Biochemist: The target is a DNA repair protein from Allopontixanthobacter, or possibly one domain of it: MPLADPRFLTFVRSHFENAREERLHVTYLDSAGHYLADETLATGLTHCAATRARTLFAKAMAADAKGFILAHNHPSGICRPSEDDIRSTDRVRHLAAALDIPLIDHLIVTTAHIYSMQSGRLL

The starting nanobody, numbered sequentially rather than by an antibody scheme, is: QVQLVESGGGLVQAGGSLRLSCAASGFGDFSLTEAWYRQAPGKEREWVAAISGILGTIKYADSVKGRFTISRDNAKNTVYLQMNSLKPEDTAVYYCYVRTRSEYWGQGTQVTVSA

Computed backbone of the complex, before any changes:
Amino acid sequence: MPLADPRFLTFVRSHFENAREERLHVTYLDSAGHYLADETLATGLTHCAATRARTLFAKAMAADAKGFILAHNHPSGICRPSEDDIRSTDRVRHLAAALDIPLIDHLIVTTAHIYSMQSGRLL
Amino acid sequence: QVQLVESGGGLVQAGGSLRLSCAASGFGDFSLTEAWYRQAPGKEREWVAAISGILGTIKYADSVKGRFTISRDNAKNTVYLQMNSLKPEDTAVYYCYVRTRSEYWGQGTQVTVSA
């Protein structure tokens, strides 16, 4: 329900227009769920997960974030999480919980659809 | 060209009601937060109410909880502030605020609450 707001979904999609490779994007929120900041964390498949996690949480702390939403695209058009997406999301969720800055959702974006990993359904 | 146009301010007696409107146009980016602020003479601008474009959550300043209601009409791209049970201390210029990656402010509309 909350993440189905068309304004937010359009904002999410705008980061992946014309993208030919995977990009990872984060939106940081305050305790009431209001926007604080957003970043593109990574592009392409070769950047290491540890570097992405370090940058993710460093920026979360700098913004005084109380939660965050991840998004990445699948240029293939397959709007479902891969096994790697599931494992990496679980790792980030555990780190986030340990730092008390929860991962609210991870969205998978294709041209046609957006999939919510938290709800397990298309938005 | 981004434009925010407030309307609905005026003079009202204590206990009365007003509804403020903020019509938004010209956005190249998407609204992430929509809010109302107010500024009384000689005071700093203070936040009143907000709607998150991300989670849809609404928050209010303690001084207005239970009396003011923020809402949005997506078809009209307009944000409202329904102000009930008005008090003289609510007298201020009320500003519409929209956050994208940039911040946008309206010109303000005067609300005056007489005893």

Structural biologist: None of these binders has been made or tested; structures and outcomes alike are predictions.

Biochemist: Is the binder improved by K59R, in CDR2?

Structural biologist: It appears not; predicted binding hardly changes. Binder Lys59 forms a salt bridge with target Asp30 and rests against target His34, whereas arginine lies against target Ala32 instead. The salt bridge seems dispensable, and the starting design remains the parent.

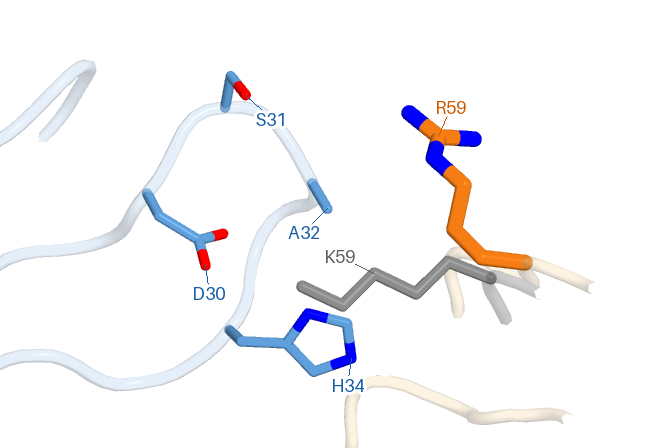
K59R near target Asp30, Ala32 and His34, with the old side chain gray, the new orange and target residues blue. In every panel, a dashed line is a polar contact in that particular model; only those that persist from model to model count as bonds in the text.

Biochemist: Evaluate S31T/T57Q/T100V/S102G: better, worse or equivalent?

Structural biologist: Worse, as modelled. In the parent, binder Thr57 hydrogen-bonds to the backbone of target Ala32, while the other three make little or no contact. Glutamine may be too long to keep that bond, but the variant has no reliable pose to confirm this.

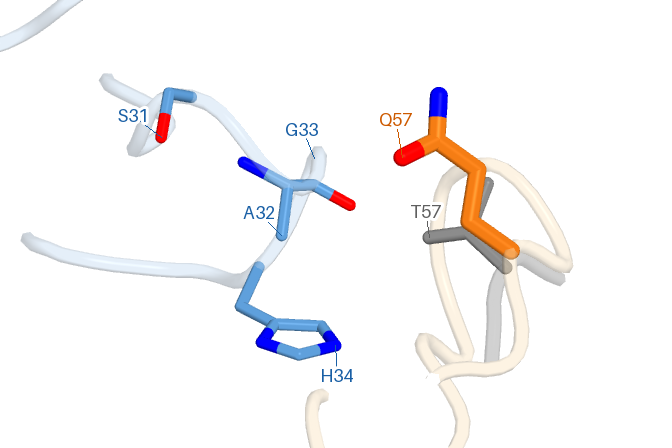
T57Q near target Ser31, Ala32, Gly33 and His34.

Biochemist: Is F30L/S31A/L32M/T33P likely to make the binder stickier?

Structural biologist: No, it is predicted to be far less sticky. Binder Phe30 and Leu32 in CDR1 normally cover target Thr10, Phe11 and Tyr35. The variant cannot be placed confidently; reshaping both hydrophobic side chains while adding a rigid proline may spoil the loop's fit.

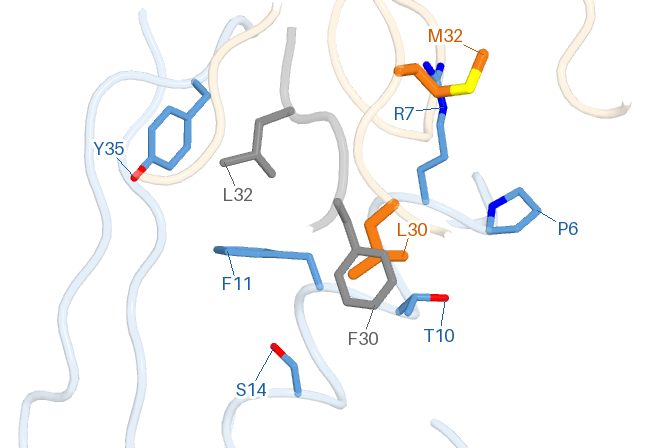
F30L and L32M laid onto the parent's pose, near target Thr10, Phe11 and Tyr35.

Biochemist: Would I51Y/G53V be a gain or a loss for binding?

Structural biologist: A large predicted gain, making this the new parent. Binder Gly53 only grazes the target, but valine packs against target Asp5 and Arg7, while binder position 51 stays marginal. Valine plausibly fills empty space beside CDR2, though neither edit is tried alone.

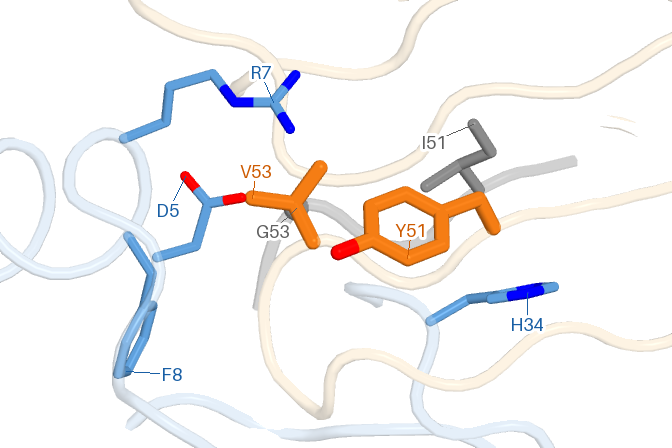
G53V and I51Y near target Asp5, Arg7, Phe8 and His34.

Biochemist: Where does L55W stand relative to this parent?

Structural biologist: Level in the predictions, so it is not kept. Binder Leu55 sits against target Leu29, Gly33 and Ile104; tryptophan retains these and reaches target Pro2. Leucine apparently covers this hydrophobic patch well enough.

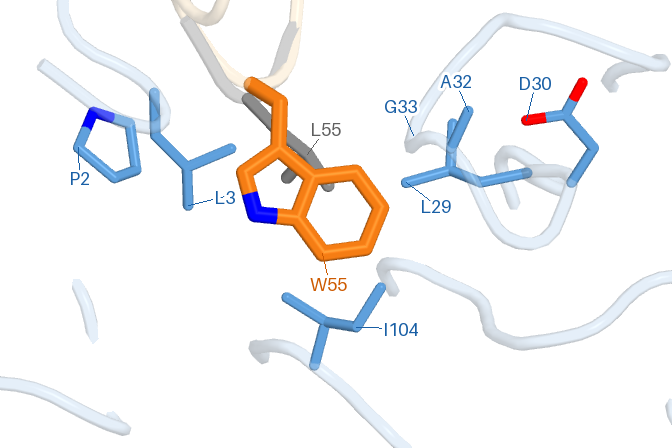
L55W near target Pro2, Leu29, Gly33 and Ile104.

Biochemist: Is binding preserved, improved or reduced following E34S/A50G/S52P/L55A?

Structural biologist: Greatly reduced in the prediction, with no dependable pose. Binder Glu34 had a salt bridge to target Arg7, and binder Ser52 a hydrogen bond to the backbone of target Gly33. The edits remove that charge and that hydroxyl and shorten binder Leu55, any of which could matter.

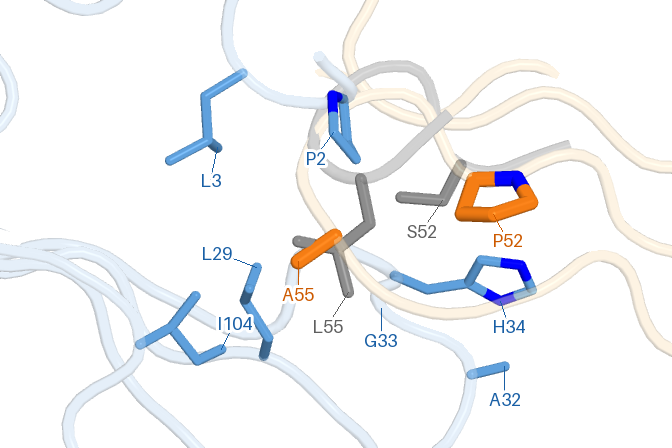
L55A and S52P near target Leu29, Gly33 and Ile104.

Biochemist: Is the binder improved by R101S?

Structural biologist: It appears not; predicted binding worsens. Binder Arg101 in CDR3 leans on target Phe11, hydrogen-bonds to target His15 and pairs with target Asp38. Serine holds no steady contact, suggesting that this site needs arginine's reach and charge.

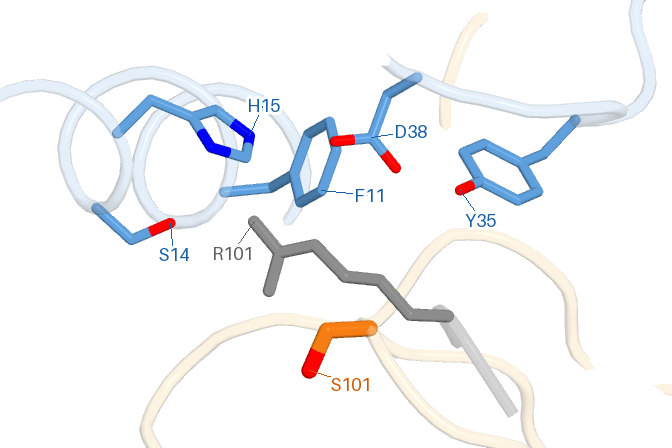
R101S near target Phe11, His15 and Asp38.

Biochemist: Does A50T/R99F give a better, worse or equivalent binder?

Structural biologist: A worse one, as computed. Binder Thr50 gains a hydrogen bond to target His34. Binder Phe99 still meets target Tyr35 but loses arginine's bond to the backbone of target Leu36, and binder Arg101 lets go of its partners. These CDR3 losses may outweigh the new contacts elsewhere.

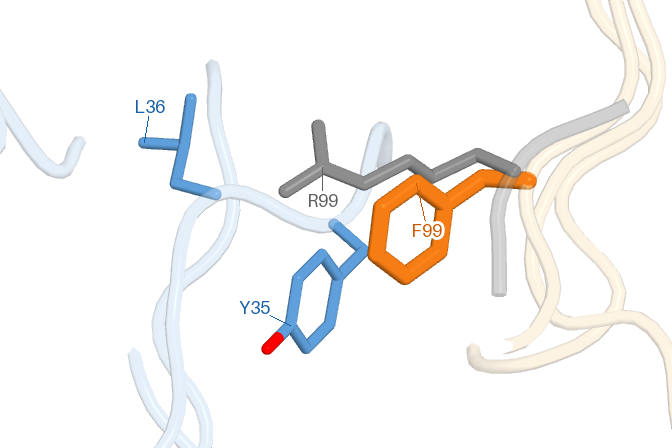
R99F near target Tyr35 and Leu36.

Biochemist: Is F30Y/I54P/L55I/R99W likely to be stickier?

Structural biologist: No, predicted binding falls sharply, and no pose is trustworthy. In the parent, binder Ile54 nestles among target Phe8, Leu29 and Tyr35 and shares a backbone hydrogen bond with target Leu3. Proline could distort this loop, and tryptophan may not replace binder Arg99's hydrogen bond, but the effects cannot be separated.

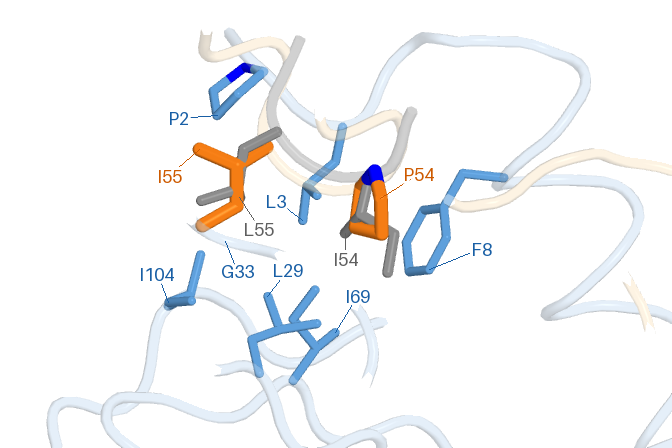
I54P and L55I near target Leu3, Phe8, Leu29 and Ile104.

Biochemist: Would F30M be a gain or a loss?

Structural biologist: Neither, by prediction, so the parent stays. Methionine touches target Arg7 and Thr10 just as binder Phe30 does, with small changes in contacts elsewhere. An aromatic ring seems unnecessary here.

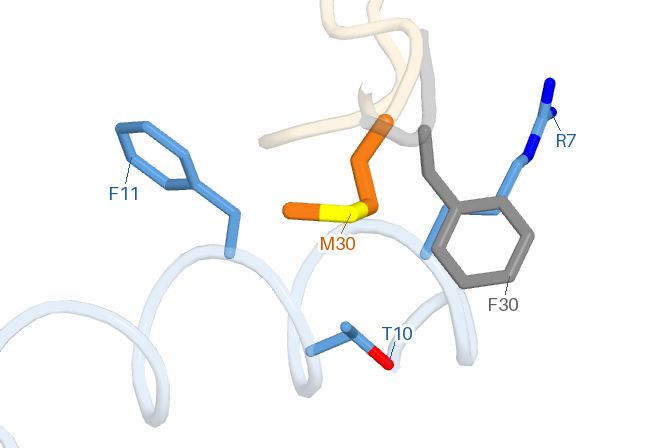
F30M near target Arg7, Thr10 and Phe11.

Biochemist: Where does I54F/K59V stand against the parent?

Structural biologist: Behind it in predicted binding. Binder Phe54 additionally reaches target Phe11, Thr27 and Ile69, but its backbone bond to target Leu3 disappears, and binder Arg101 loses target Phe11 and His15. Binder position 59 gives up only a glancing contact. The ring may crowd the interface, although it is not tried alone.

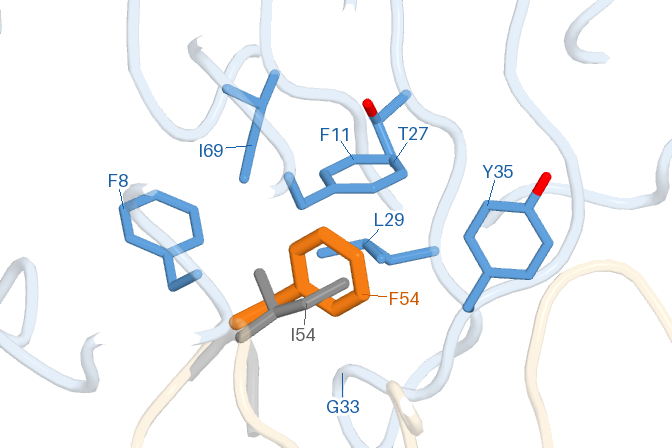
I54F near target Phe8, Phe11, Thr27, Leu29, Tyr35 and Ile69.

Biochemist: Is binding preserved, improved or reduced by Y51F/S52G/L55N/T100I?

Structural biologist: Much reduced, as modelled. Binder Gly52 bonds through its backbone to target His34, replacing serine's bond to target Gly33. Binder Asn55 finds target Met1 and the backbone of target Ala32 but abandons target Leu29 and Ile104. Uncovering that hydrophobic patch may contribute; the other two positions have little direct contact.

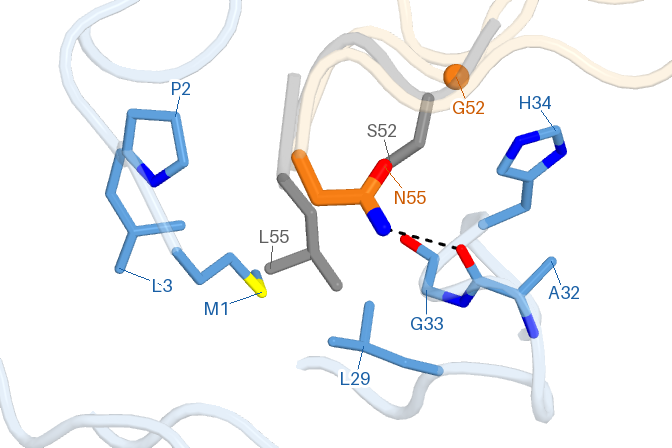
L55N and S52G near target Met1, Leu29, Ala32, Gly33 and His34.

Biochemist: Is the binder improved by F30W?

Structural biologist: It appears not; predicted binding is about the same, and the parent stands. Tryptophan keeps binder Phe30's contacts with target Arg7 and Thr10 and adds target Phe11. Taken with methionine, this suggests a site tolerant of different large hydrophobic side chains.

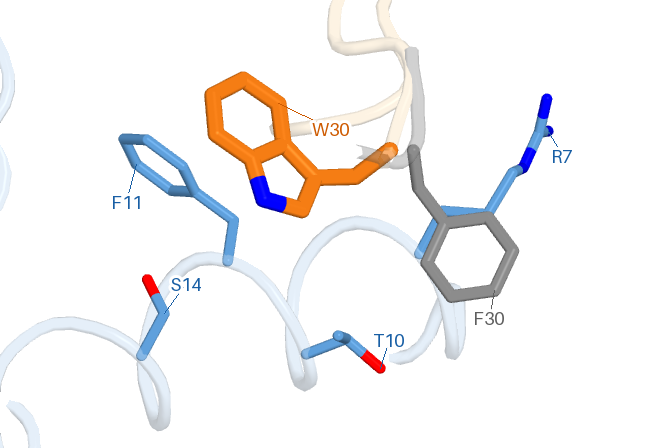
F30W near target Arg7, Thr10, Phe11 and Ser14.

Biochemist: Evaluate T57L: better, worse or equivalent?

Structural biologist: Equivalent in the predictions, and not carried forward. In this parent, binder Thr57 merely brushes target Ala32, as does leucine, so there is probably little to lose with the hydroxyl.

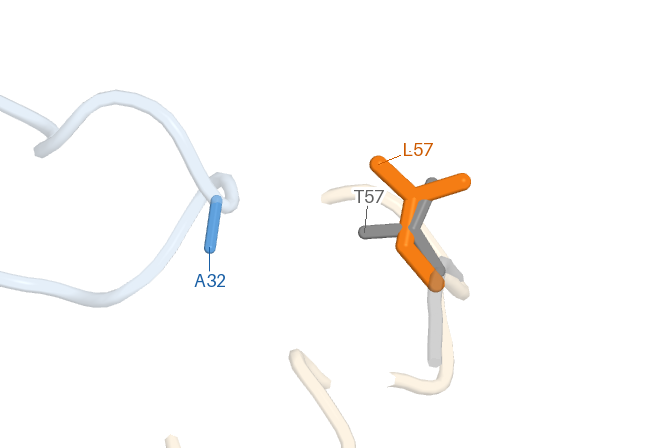
T57L near target Ala32.

Biochemist: Is S31T/T57R/T100V/S102R likely to make it stickier?

Structural biologist: No, it is expected to be less sticky. Binder Thr31 keeps serine's hydrogen bond to target Arg7, binder Val100 still skims target Tyr35, and neither new arginine finds a steady partner. Binder Arg101 slips off target Phe11, but the contacts do not clearly explain the decline.

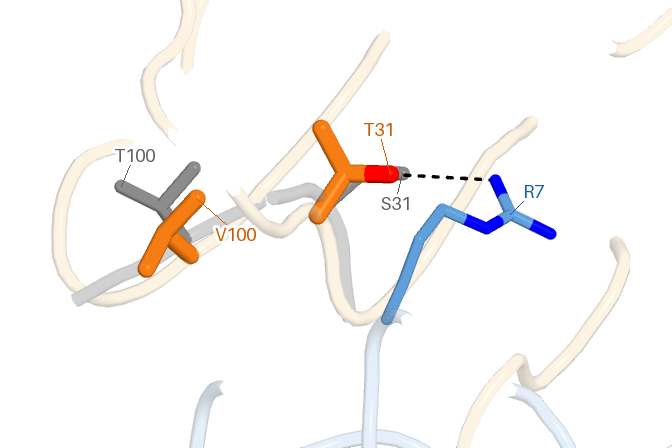
S31T and T100V, shown with target Arg7.

Biochemist: Would F30E/T33Q/I54W/L55I be a gain or a loss?

Structural biologist: A large predicted loss. Binder positions 30 and 33 keep their partners. Binder Trp54 spreads onto target Phe11, Thr27 and Ile69 but loses the backbone bond to target Leu3, while binder Ile55 leaves target Leu29 and Ile104. As with phenylalanine, bulk at position 54 may unsettle its neighbours, though the other edits could share the blame.

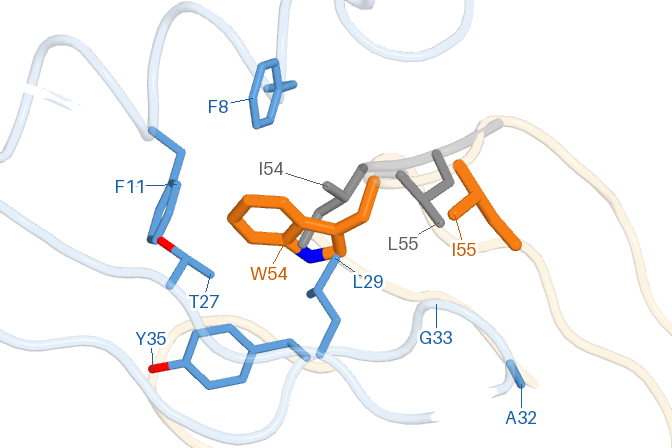
I54W and L55I near target Phe8, Phe11, Thr27, Leu29 and Tyr35.

Biochemist: Where does E34S/S52H/T100V/R101F stand relative to the parent?

Structural biologist: Far behind in the predictions, without a convincing pose. The edits remove the binder charges that pair with target Arg7 and Asp38, and put a bulky histidine where binder Ser52 fits against target Gly33. Losing several polar anchors together is a plausible cause.

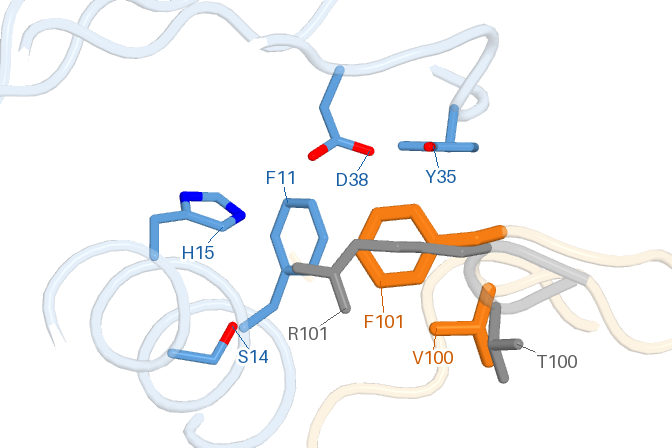
R101F and T100V laid onto the parent's pose, near target Phe11, His15, Tyr35 and Asp38.

Biochemist: Is binding preserved, improved or reduced following A50S?

Structural biologist: Improved, as predicted, and this becomes the parent. Binder Ala50 scarcely reaches target His34, whereas serine sits against it and forms a hydrogen bond, the likely benefit. Elsewhere, binder Val53 gains target Phe8, binder Phe30 trades target Arg7 for Ser14, and binder Ser31 loses its bond to that arginine. Threonine also bonded to the histidine, so its earlier setback may reflect the accompanying R99F or its own extra methyl group.

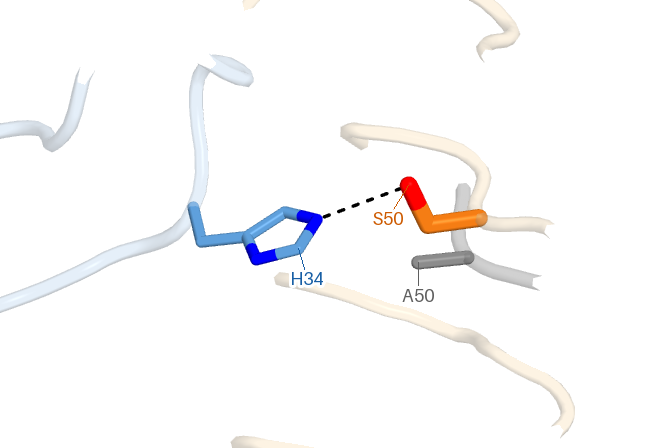
A50S near target His34.

Biochemist: Is the binder improved by S31I/I54V/K59R/S102R?

Structural biologist: It appears so; predicted binding improves, and all four edits are kept. Binder Val54 holds target Phe8 and Leu29 but releases Tyr35. Binder Arg59, like lysine in this parent, bonds to the backbone of target Ser31 and rests on target Ala32. Binder Ile31 only grazes target Arg7, and binder Arg102 has no steady partner. These contacts do not explain the gain.

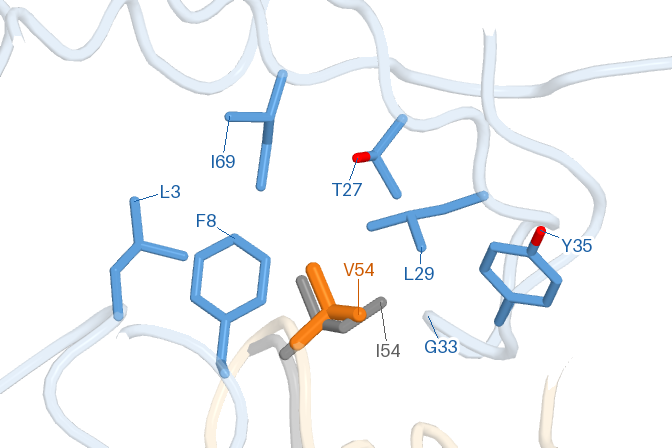
I54V near target Phe8, Leu29 and Tyr35.

Biochemist: Which design is best overall?

Structural biologist: The one carrying S31I/A50S/I51Y/G53V/I54V/K59R/S102R, which has a confidently modelled interface and is predicted to bind far better than the start: QVQLVESGGGLVQAGGSLRLSCAASGFGDFILTEAWYRQAPGKEREWVASYSVVLGTIRYADSVKGRFTISRDNAKNTVYLQMNSLKPEDTAVYYCYVRTRREYWGQGTQVTVSA

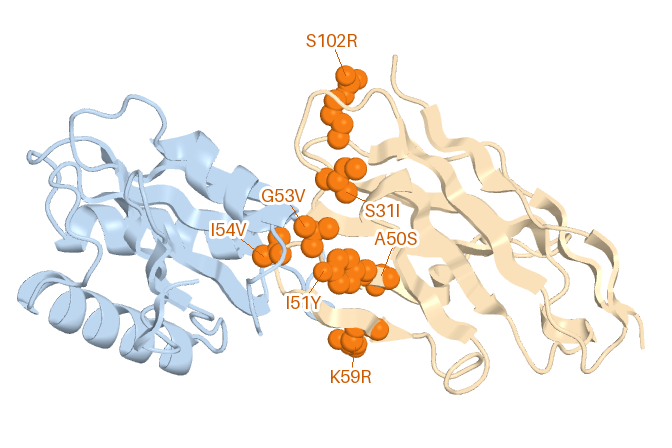
The final complex, with the target pale blue, the binder pale orange and side chains that differ from the start as orange spheres.

Biochemist: What does this target want from a binder?

Structural biologist: The predictions favor a compact hydrophobic stretch in CDR2: binder Val53 against target Asp5, Arg7 and Phe8, then binder Val54 and Leu55 over target Phe8, Leu29 and Ile104. Beside it they favor small hydroxyl side chains, with binder Ser50 bonding to target His34 and binder Ser52 to the backbone of target Gly33. Binder Tyr51 also bonds to target Asp5 in the final model.

Charged anchors surround this patch. Binder Glu34 pairs with target Arg7, binder Arg99 reaches the backbone of target Leu36, and binder Arg101 engages target His15 and Asp38; only the last is supported by an isolated edit. Binder Phe30 and Leu32 cover target Phe11, with methionine or tryptophan also tolerated at position 30.

The predictions argue against shortening binder Arg101 to serine. Less certainly, because those edits come in groups, they disfavor aromatic rings at binder positions 54 and 99, small or polar residues at 55, prolines in the contact loops, and replacing binder Glu34 or Ser52. Extra contacts from a larger side chain do not by themselves improve predicted binding.